# Tuning a minibinder against a Knr4/Smi1-like protein

The target was a bacterial Knr4/Smi1-like domain-containing protein.

Target sequence: MSVNIEKIIQLQKRLNVIFPQLYFDFLCEIEDGDVFEVEGSGICIYSCSDLEERNQTYQINEFEPNYFLIGQDGDLGYFVKTDSPDDNSIFSNDLGALGSLEMKKEANDIFDFAKGILLIDR

Starting binder: MTFREVAERLREIERLAEAGAPLEVVLELERELVREARESGVFGSYFSGEVPPEEVERRYRAMNNLDRLILRLRRQ

Predicted structure:
């Protein structure tokens, strides 16, 4: 079931965030109310309906106000930037180290990320 | 609070959810645990090198099990 574009817009207004364009597009394409599982990994990507609650639980606004939690793999969280809407990059960080460790860039955008096309950190 | 205690608390919350505790109670318990673990410096941090790998794995599974269960319950 596709997410209503208006629902995503209302979420952005309620939370005072601007999602990167490709992430917005991804949310429009996935089924709301279910997680998107990256095949071959433990990574889940939240649907629109889960975003507010998951960000509240892990206190993202308190510790990383310029990022937004979009998924997780155990205690490793995945994020988009909300202060730079032209930057479609996907980042990761330990959910327990927010505000202390720098974000690690994992992918150029959510579509690459969802396919497992990750940047290799050497 | 210790790194191992976080995993045990996550499992306890999962058991309460499986036993039918209201979702709002489960969420509140997880939020309190996250807050307490973060304040103790042990939530999510396994980069220290001081935690045995089997405890890191146990914590990872406890997190996944509880959070996956919560997401499923929210669909209902």
């Amino acid at each position: 079931m596709s997410v209503n574009i208006e629902k995503i817009i209302q979420l952005q207004k309620r939370l005072n965030v601007i999602f990167p364009q490709l992430y917005f597009d991804f949310l429009c394409e996935i089924e709301d109310g279910d997680v998107f599982e990256v095949e071959g990994s433990g990574i889940c990507i939240y649907s629109c309906s889960d975003l507010e609650e998951r960000n509240q639980t892990y206190q993202i606004n308190e510790f990383e106000p310029n990022y937004f939690l979009i998924g997780q793999d155990g205690d490793l969280g995945y994020f988009v930037k909300t202060d730079s809407p032209d930057d479609n990059s996907i980042f990761s960080n330990d959910l327990g180290a927010l505000g202390s460790l720098e974000m690690k860039k994992e992918a150029n955008d959510i579509f690459d990320f969802a396919k497992g096309i990750l940047l290799i950190d050497r | 609070m210790t790194f191992r205690e976080v995993a045990e608390r996550l499992r306890e919350i999962e058991r309460l959810a499986e036993a039918g505790a209201p979702l709002e109670v489960v969420l509140e318990l997880e939020r309190e645990l996250v807050r307490e673990a973060r304040e103790s410096g042990v939530f999510g941090s396994y980069f220290s090198g001081e935690v045995p790998p089997e405890e890191v794995e146990r914590r990872y599974r406890a997190m996944n099990n509880l959070d996956r269960l919560i997401l499923r319950l929210r669909r209902q």

All structures and effects on binding here are a model's predictions, not measurements.

Round 1. L27Q replaced a leucine in the binder's second helix that rested against the target's Glu53. The result was a large predicted loss. The model could no longer place the binder reliably, leaving no contacts to explain why.

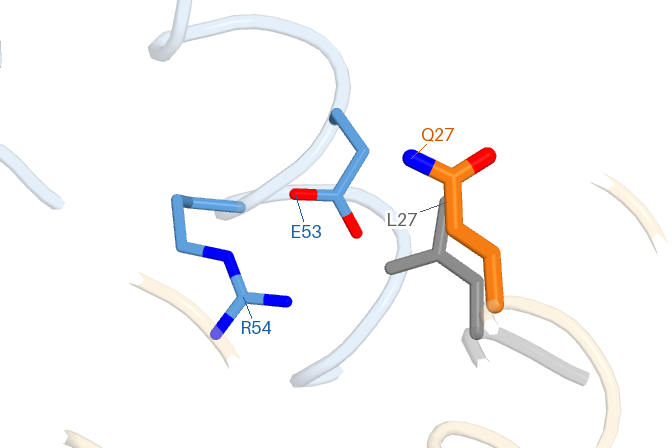
L27Q overlaid on the parent's pose near target Glu53 and Arg54, with the old side chain gray, the new one orange and the target blue. Dashes in these pictures mark polar contacts in a single prediction; a bond that most other predictions lack is treated as absent in the text.

Round 2. E30G/D67E/R74E changed three charged binder residues. Glu30 and Asp67 formed salt bridges with target Arg54, and Arg74 formed one with target Asp50. The modelled interface deteriorated sharply, with no dependable pose. Putting a glutamate beside the target's acidic Asp50 and Glu53 may have contributed.

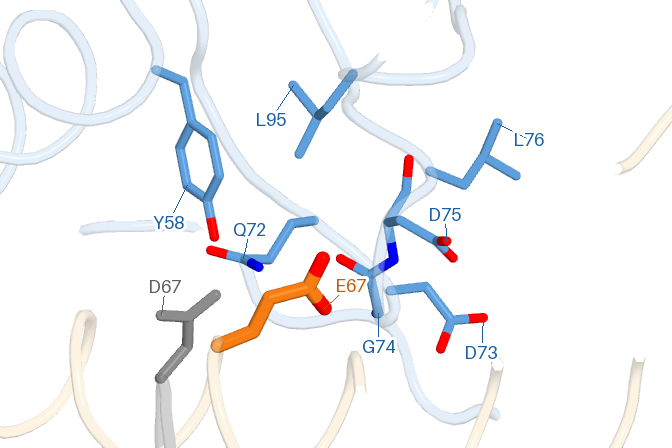
D67E overlaid on the parent's pose, with target Tyr58, Gln72 and Asp73.

Round 3. E30G/I70V/R74H revisited the binder's Glu30 and Arg74 and shortened Ile70, which only grazed target Arg54. This was predicted to weaken binding greatly, and the pose became uncertain. Two salt bridges were probably forfeited, and glycine may also have loosened the helix.

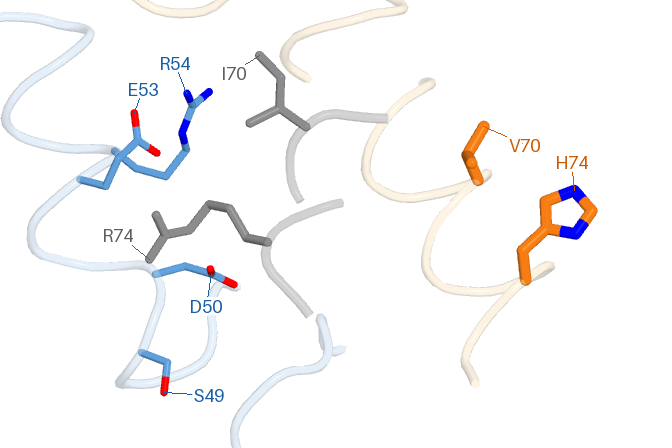
R74H and I70V overlaid on the parent's pose, near target Asp50, Glu53 and Arg54.

Round 4. In V34A/F43Y/Y60N/R68H, the original Val34 and Phe43 leaned on target Tyr58, Tyr60 hydrogen-bonded to target Asp73, and Arg68 paired with target Glu37. The predicted effect was strongly negative. No trustworthy pose emerged, and the blame could not be divided among the mutations.

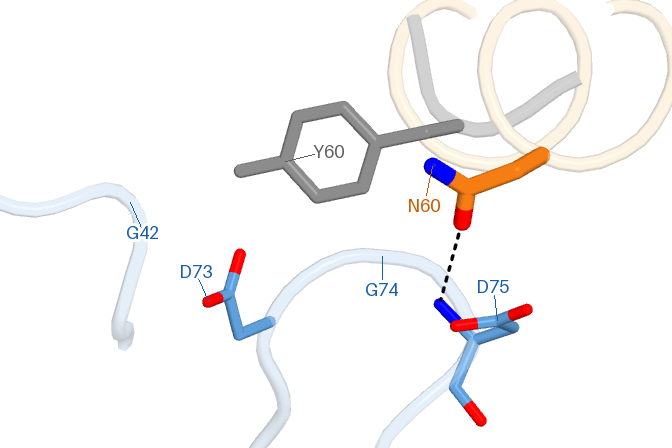
Y60N beside target Asp73, Gly74 and Asp75.

Round 5. F47L/Y60A/D67Q altered Phe47, which lay against target Asp94 and Leu101, along with Tyr60 and Asp67, the partners of target Asp73 and Arg54. The set was expected to reduce affinity. Leu47 met target Ala97 instead, and Ala60 hardly reached the surface. Gln67 still touched target Gln72 but lacked aspartate's salt bridge and its hydrogen bonds to target Tyr58 and Gln72, a plausible part of the cost.

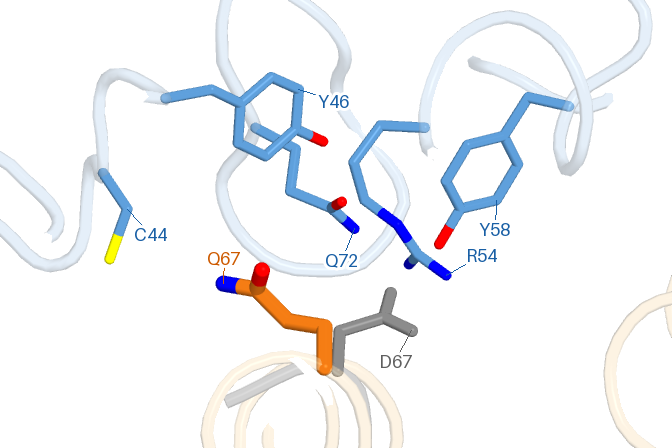
D67Q among target Arg54, Tyr58 and Gln72.

Round 6. L27Q/E30Q/Y46F changed Leu27 beside target Glu53, Glu30 opposite target Arg54, and loop residue Tyr46, which brushed target Asp75 and Asp94. The modelled interface improved, and this became the parent. Gln27 hydrogen-bonded to Glu53 and Gln30 to Arg54, while Phe46 settled against Asp94 and Leu101 of the target. Neutral amides may suit this patch of mixed charges, but L27Q alone had lost heavily, so its effect apparently depended on the accompanying mutations.

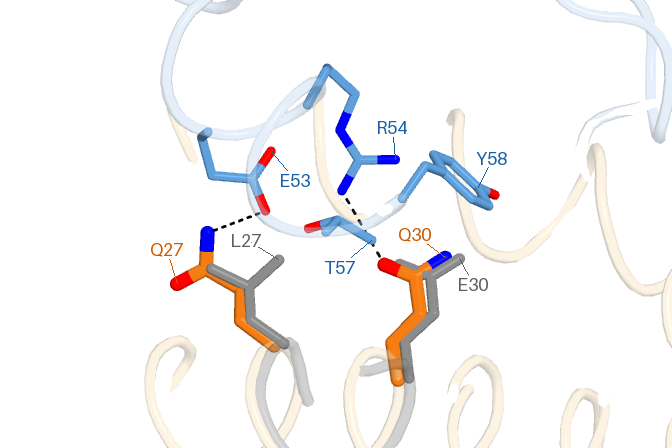
E30Q and L27Q facing target Glu53, Arg54 and Thr57.

Round 7. R38L/S45K/N64T/R74D replaced four binder residues that hydrogen-bonded to the target's backbone, at Leu95, Asp75, Gly74 and Ser49 respectively. A large predicted loss followed, without a credible pose. Leucine cannot donate arginine's side-chain hydrogen bonds, and the new aspartate would probably repel target Asp50.

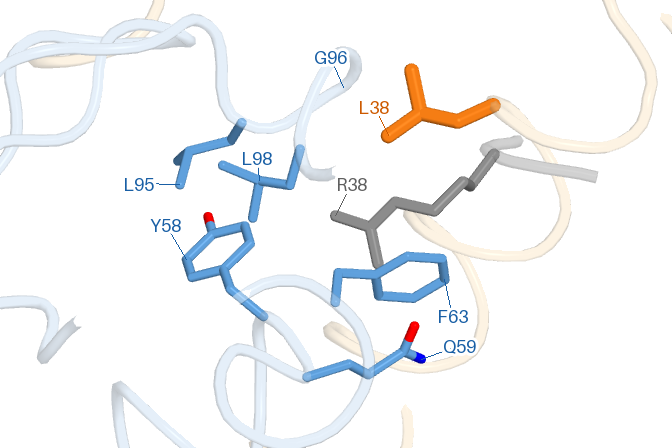
R38L overlaid on the parent's pose, near target Gln59, Phe63 and Leu95.

Round 8. S45Y/F46Y/M63H changed Ser45, whose backbone bonded to target Asp75, Phe46 beside target Asp94 and Leu101, and Met63, which covered target Tyr58, Gly74 and Asp75. The predicted effect was negative. Tyr45 found no lasting partner, Tyr46 shifted to Asp75, and His63 lost Tyr58. The rearranged loop may have mattered more than that last contact.

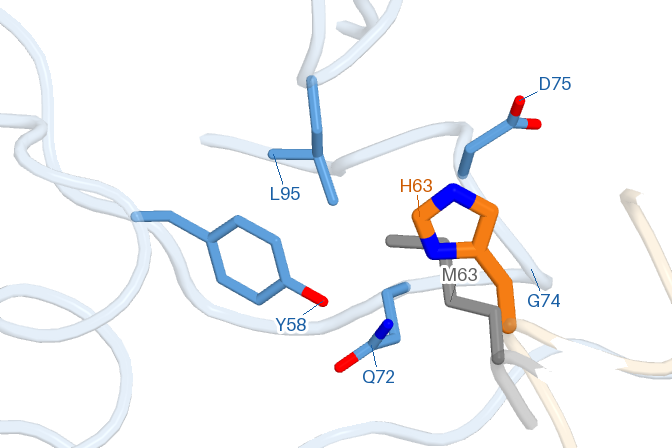
M63H near target Tyr58, Gly74 and Asp75.

Round 9. Q27R exchanged the glutamine that hydrogen-bonded to target Glu53 for a positive residue. It was predicted to weaken binding substantially. Arg27 did form a salt bridge with Glu53, but the binder's Arg74 stopped resting on that residue and its Phe43 lost target Leu95. Competition between the arginines is conceivable, though the contacts hardly explain so large a drop.

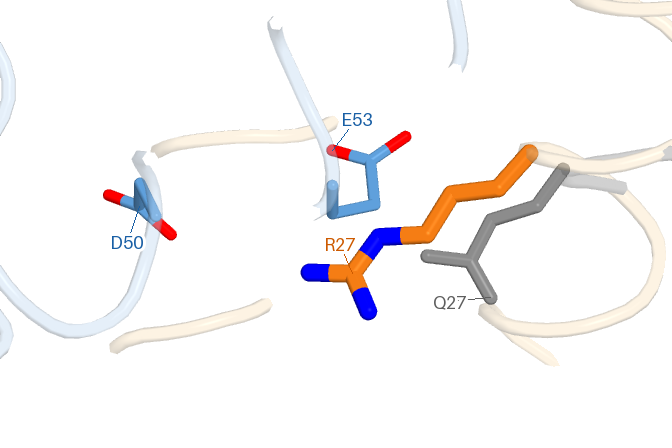
Q27R with target Asp50 and Glu53.

Round 10. G41R/F43S/G44P/S45A rewrote the binder's loop. Gly41 had no steady partner, Phe43 lay on target Tyr58, Leu95 and Gly96, Gly44 skimmed the surface, and Ser45 bonded to target Asp75. The outcome was a predicted gain, and all four were carried forward. Ser43 and the Ala45 backbone hydrogen-bonded to target Asp94, Pro44 sat against target Asp75, and Arg41 just reached target Ser100. Replacing two glycines may have stiffened the loop in a shape that suited Asp94, though no mutation was isolated.

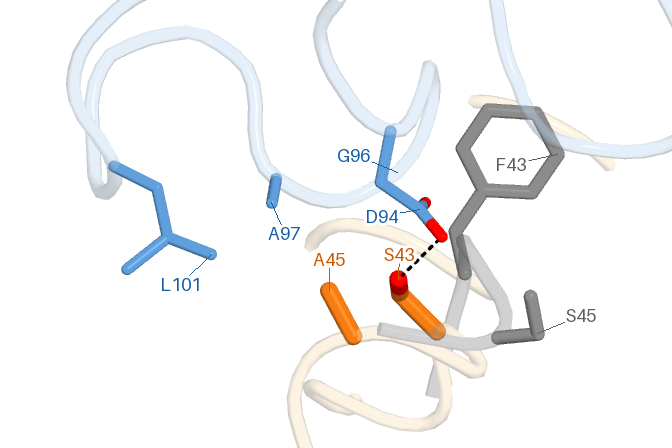
F43S and S45A near target Asp94 and Gly96, with the old binder overlaid on the new pose.

Round 11. S43R/R59H/M63K/L71K removed Ser43's bond to target Asp94, Arg59's salt bridge to target Asp75, and the nonpolar side chains of Met63 and Leu71, which lay on target Tyr58 and Tyr46. The modelled interface deteriorated badly, leaving the pose unresolved. Burying lysines in those nonpolar spots may have been costly, even on an acidic target.

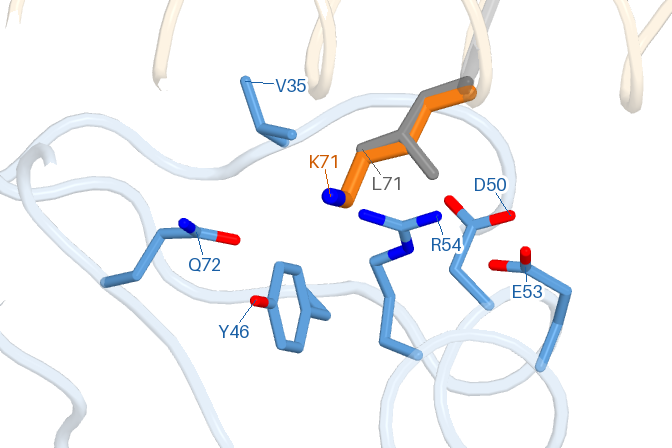
L71K overlaid on the parent's pose, among target Tyr46, Asp50 and Arg54.

Round 12. R38Q/D67S/R75D replaced Arg38, bonded to the target's Tyr58 and Leu95 backbone, Asp67, paired with target Arg54, and Arg75, which reached target Gly33 and Asp50. This was expected to reduce affinity considerably. The binder moved to a different pose, with Gln38 by target Asp75, Ser67 by target Leu98 and Ser100, and Asp75 of the binder unpartnered. The lost polar contacts had probably helped fix its orientation.

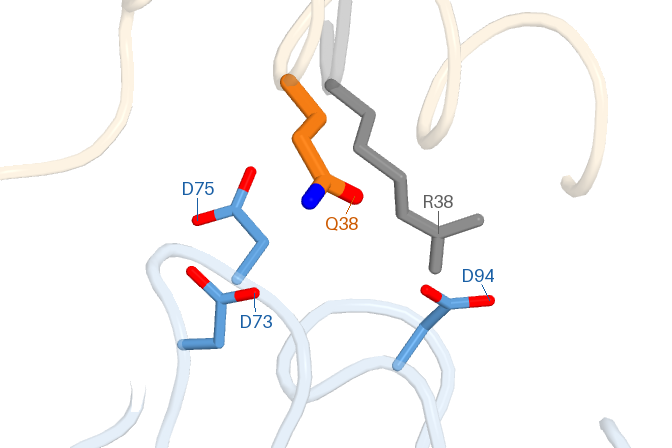
R38Q with target Asp73, Asp75 and Asp94, the old binder overlaid on the new pose.

Round 13. V34D/R38A/Y60I/R74K changed Val34 and Arg38 around target Tyr58, Tyr60 along target Asp73 to Leu76, and Arg74 at target Ser49 and Asp50. The predicted loss was large, and no reliable pose remained. Lysine kept the positive charge, but alanine could not supply Arg38's bonds, and aspartate likely suited the Tyr58 ring poorly.

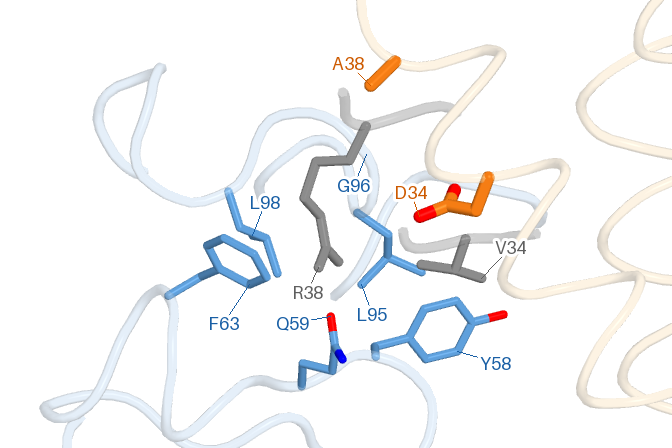
R38A and V34D near target Tyr58, Phe63 and Leu95.

Round 14. Q30E/R38E/N64K/R74S altered Gln30, bonded to target Arg54 and Tyr58, Asn64, bonded to target Asp73 and Gly74, and again the binder's Arg38 and Arg74. Binding was predicted to weaken severely, with the placement in doubt. Glutamate at binder position 38 would offer no hydrogen-bond donor to the target's backbone carbonyls, one possible cause among several.

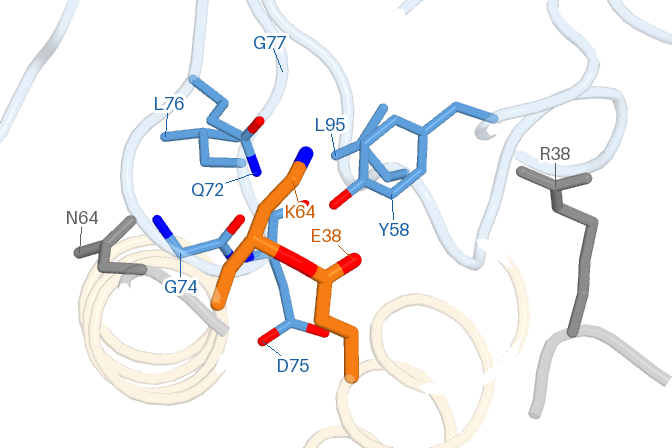
R38E and N64K overlaid on the parent's pose, near target Tyr58, Gly74 and Leu95.

Round 15. A21E added a charge at a binder loop position with no steady target contact. It was expected to enhance affinity and joined the parent. Glu21 made no contact either. Elsewhere, binder Arg41 gained a hydrogen bond to target Ser100 and binder Tyr60 regained one to target Asp73, while some packing around target Asp75 disappeared. Any benefit seemed indirect, and the contacts did not reveal its cause.

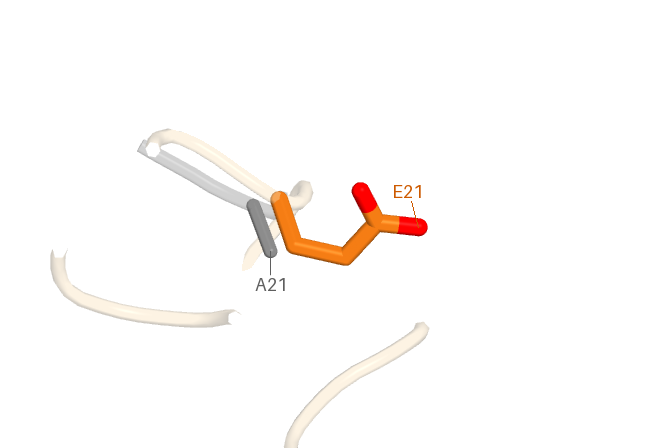
A21E, with no target residue close enough to be drawn.

Round 16. R31Q/A45P/R75Y changed Arg31 beside target Thr57 and Gln59, Ala45, whose backbone bonded to target Asp94, and Arg75 at target Gly33. The predicted effect was strongly negative, and the model found no convincing pose. Proline lacks a backbone NH, so it may have broken the bond to Asp94.

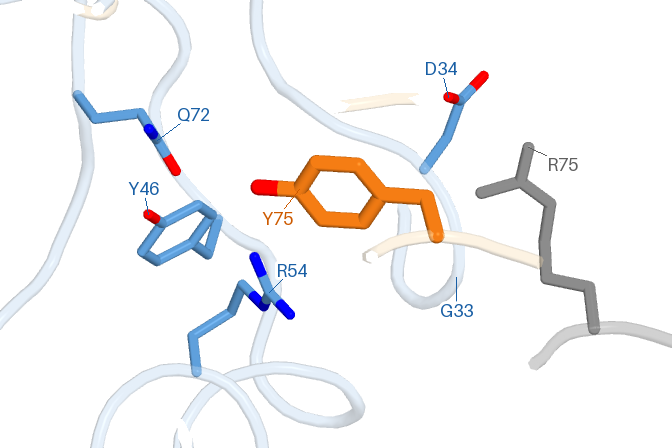
R75Y overlaid on the parent's pose, near target Gly33 and Asp34.

Round 17. Q30Y/R38H/M63P/R74A replaced Gln30 at target Arg54, Arg38 and Met63 around target Tyr58, and Arg74 at target Asp50. This brought another large predicted loss and an uncertain pose. Both arginines' bonds were at stake, and proline probably distorted the binder's third helix.

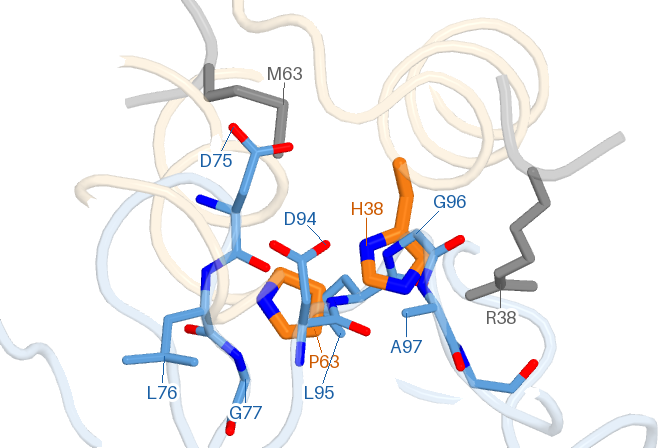
R38H and M63P overlaid on the parent's pose, near target Asp75, Leu95 and Gly96.

Round 18. Y60V/R68T/R75Y changed the binder's partners for target Asp73, Glu37 and Gly33, respectively. The modelled interface deteriorated markedly. Tyr75 hydrogen-bonded to target Asp50 and touched target Gly33 and Ser49, but Val60 only grazed target Asp75 and Thr68 had no steady contact. The shorter side chains probably gave up more than the tyrosine added.

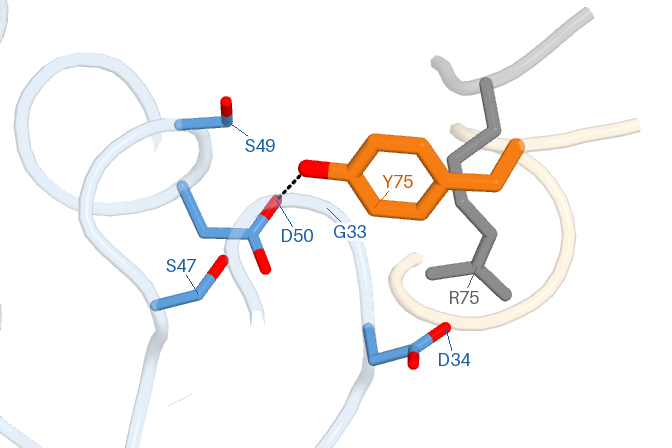
R75Y beside target Gly33, Ser49 and Asp50.

Round 19. M63L swapped the methionine on target Tyr58, Gly74 and Asp75 for a branched nonpolar residue. Predicted binding was essentially unchanged, and the parent was kept. Leu63 retained Gly74 and Asp75 but missed Tyr58, suggesting that this contact was dispensable.

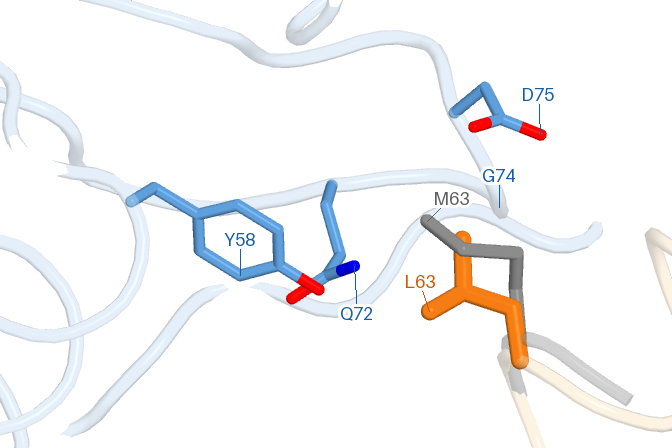
M63L near target Tyr58, Gly74 and Asp75.

The best design came from round 15 and carried A21E/L27Q/E30Q/G41R/F43S/G44P/S45A/Y46F. Its interface was modelled with confidence, and it was a large predicted gain over the start.

Final binder: MTFREVAERLREIERLAEAGEPLEVVQELQRELVREARESRVSPAFFSGEVPPEEVERRYRAMNNLDRLILRLRRQ

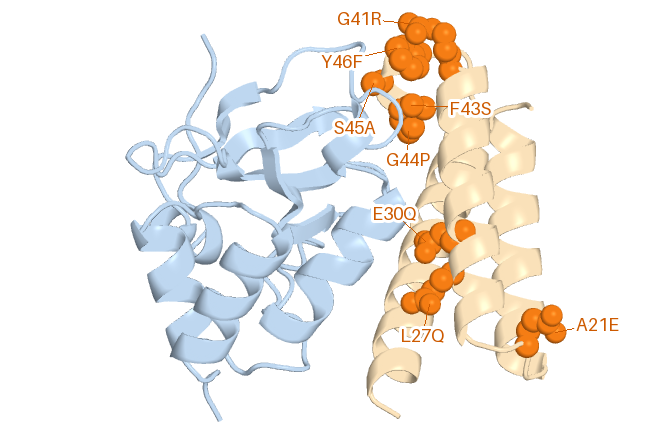
The final complex, with the target pale blue, the binder pale orange and the changed side chains as orange spheres.

For this target, the predictions favor keeping binder Arg38 against the target's Tyr58 and Leu95 backbone, Arg74 at target Ser49 and Asp50, Asp67 at target Arg54, Tyr58 and Gln72, and Tyr60 at target Asp73. Every variant replacing one of these lost ground, though always alongside other mutations. Binder arginines at 59 and 68 complement target Asp75 and Glu37, while nonpolar side chains suit binder positions 34, 63 and 71, with methionine or leucine serving at 63.

The predictions also favor the binder's Gln27, Gln30 and Phe46 as a set, a loop presenting Ser43 and the Ala45 backbone to target Asp94, and the distant Glu21. They argue against arginine at binder position 27 and, more tentatively, against charges in the nonpolar positions, acids facing target Asp50, and glycine or proline within the contacting helices.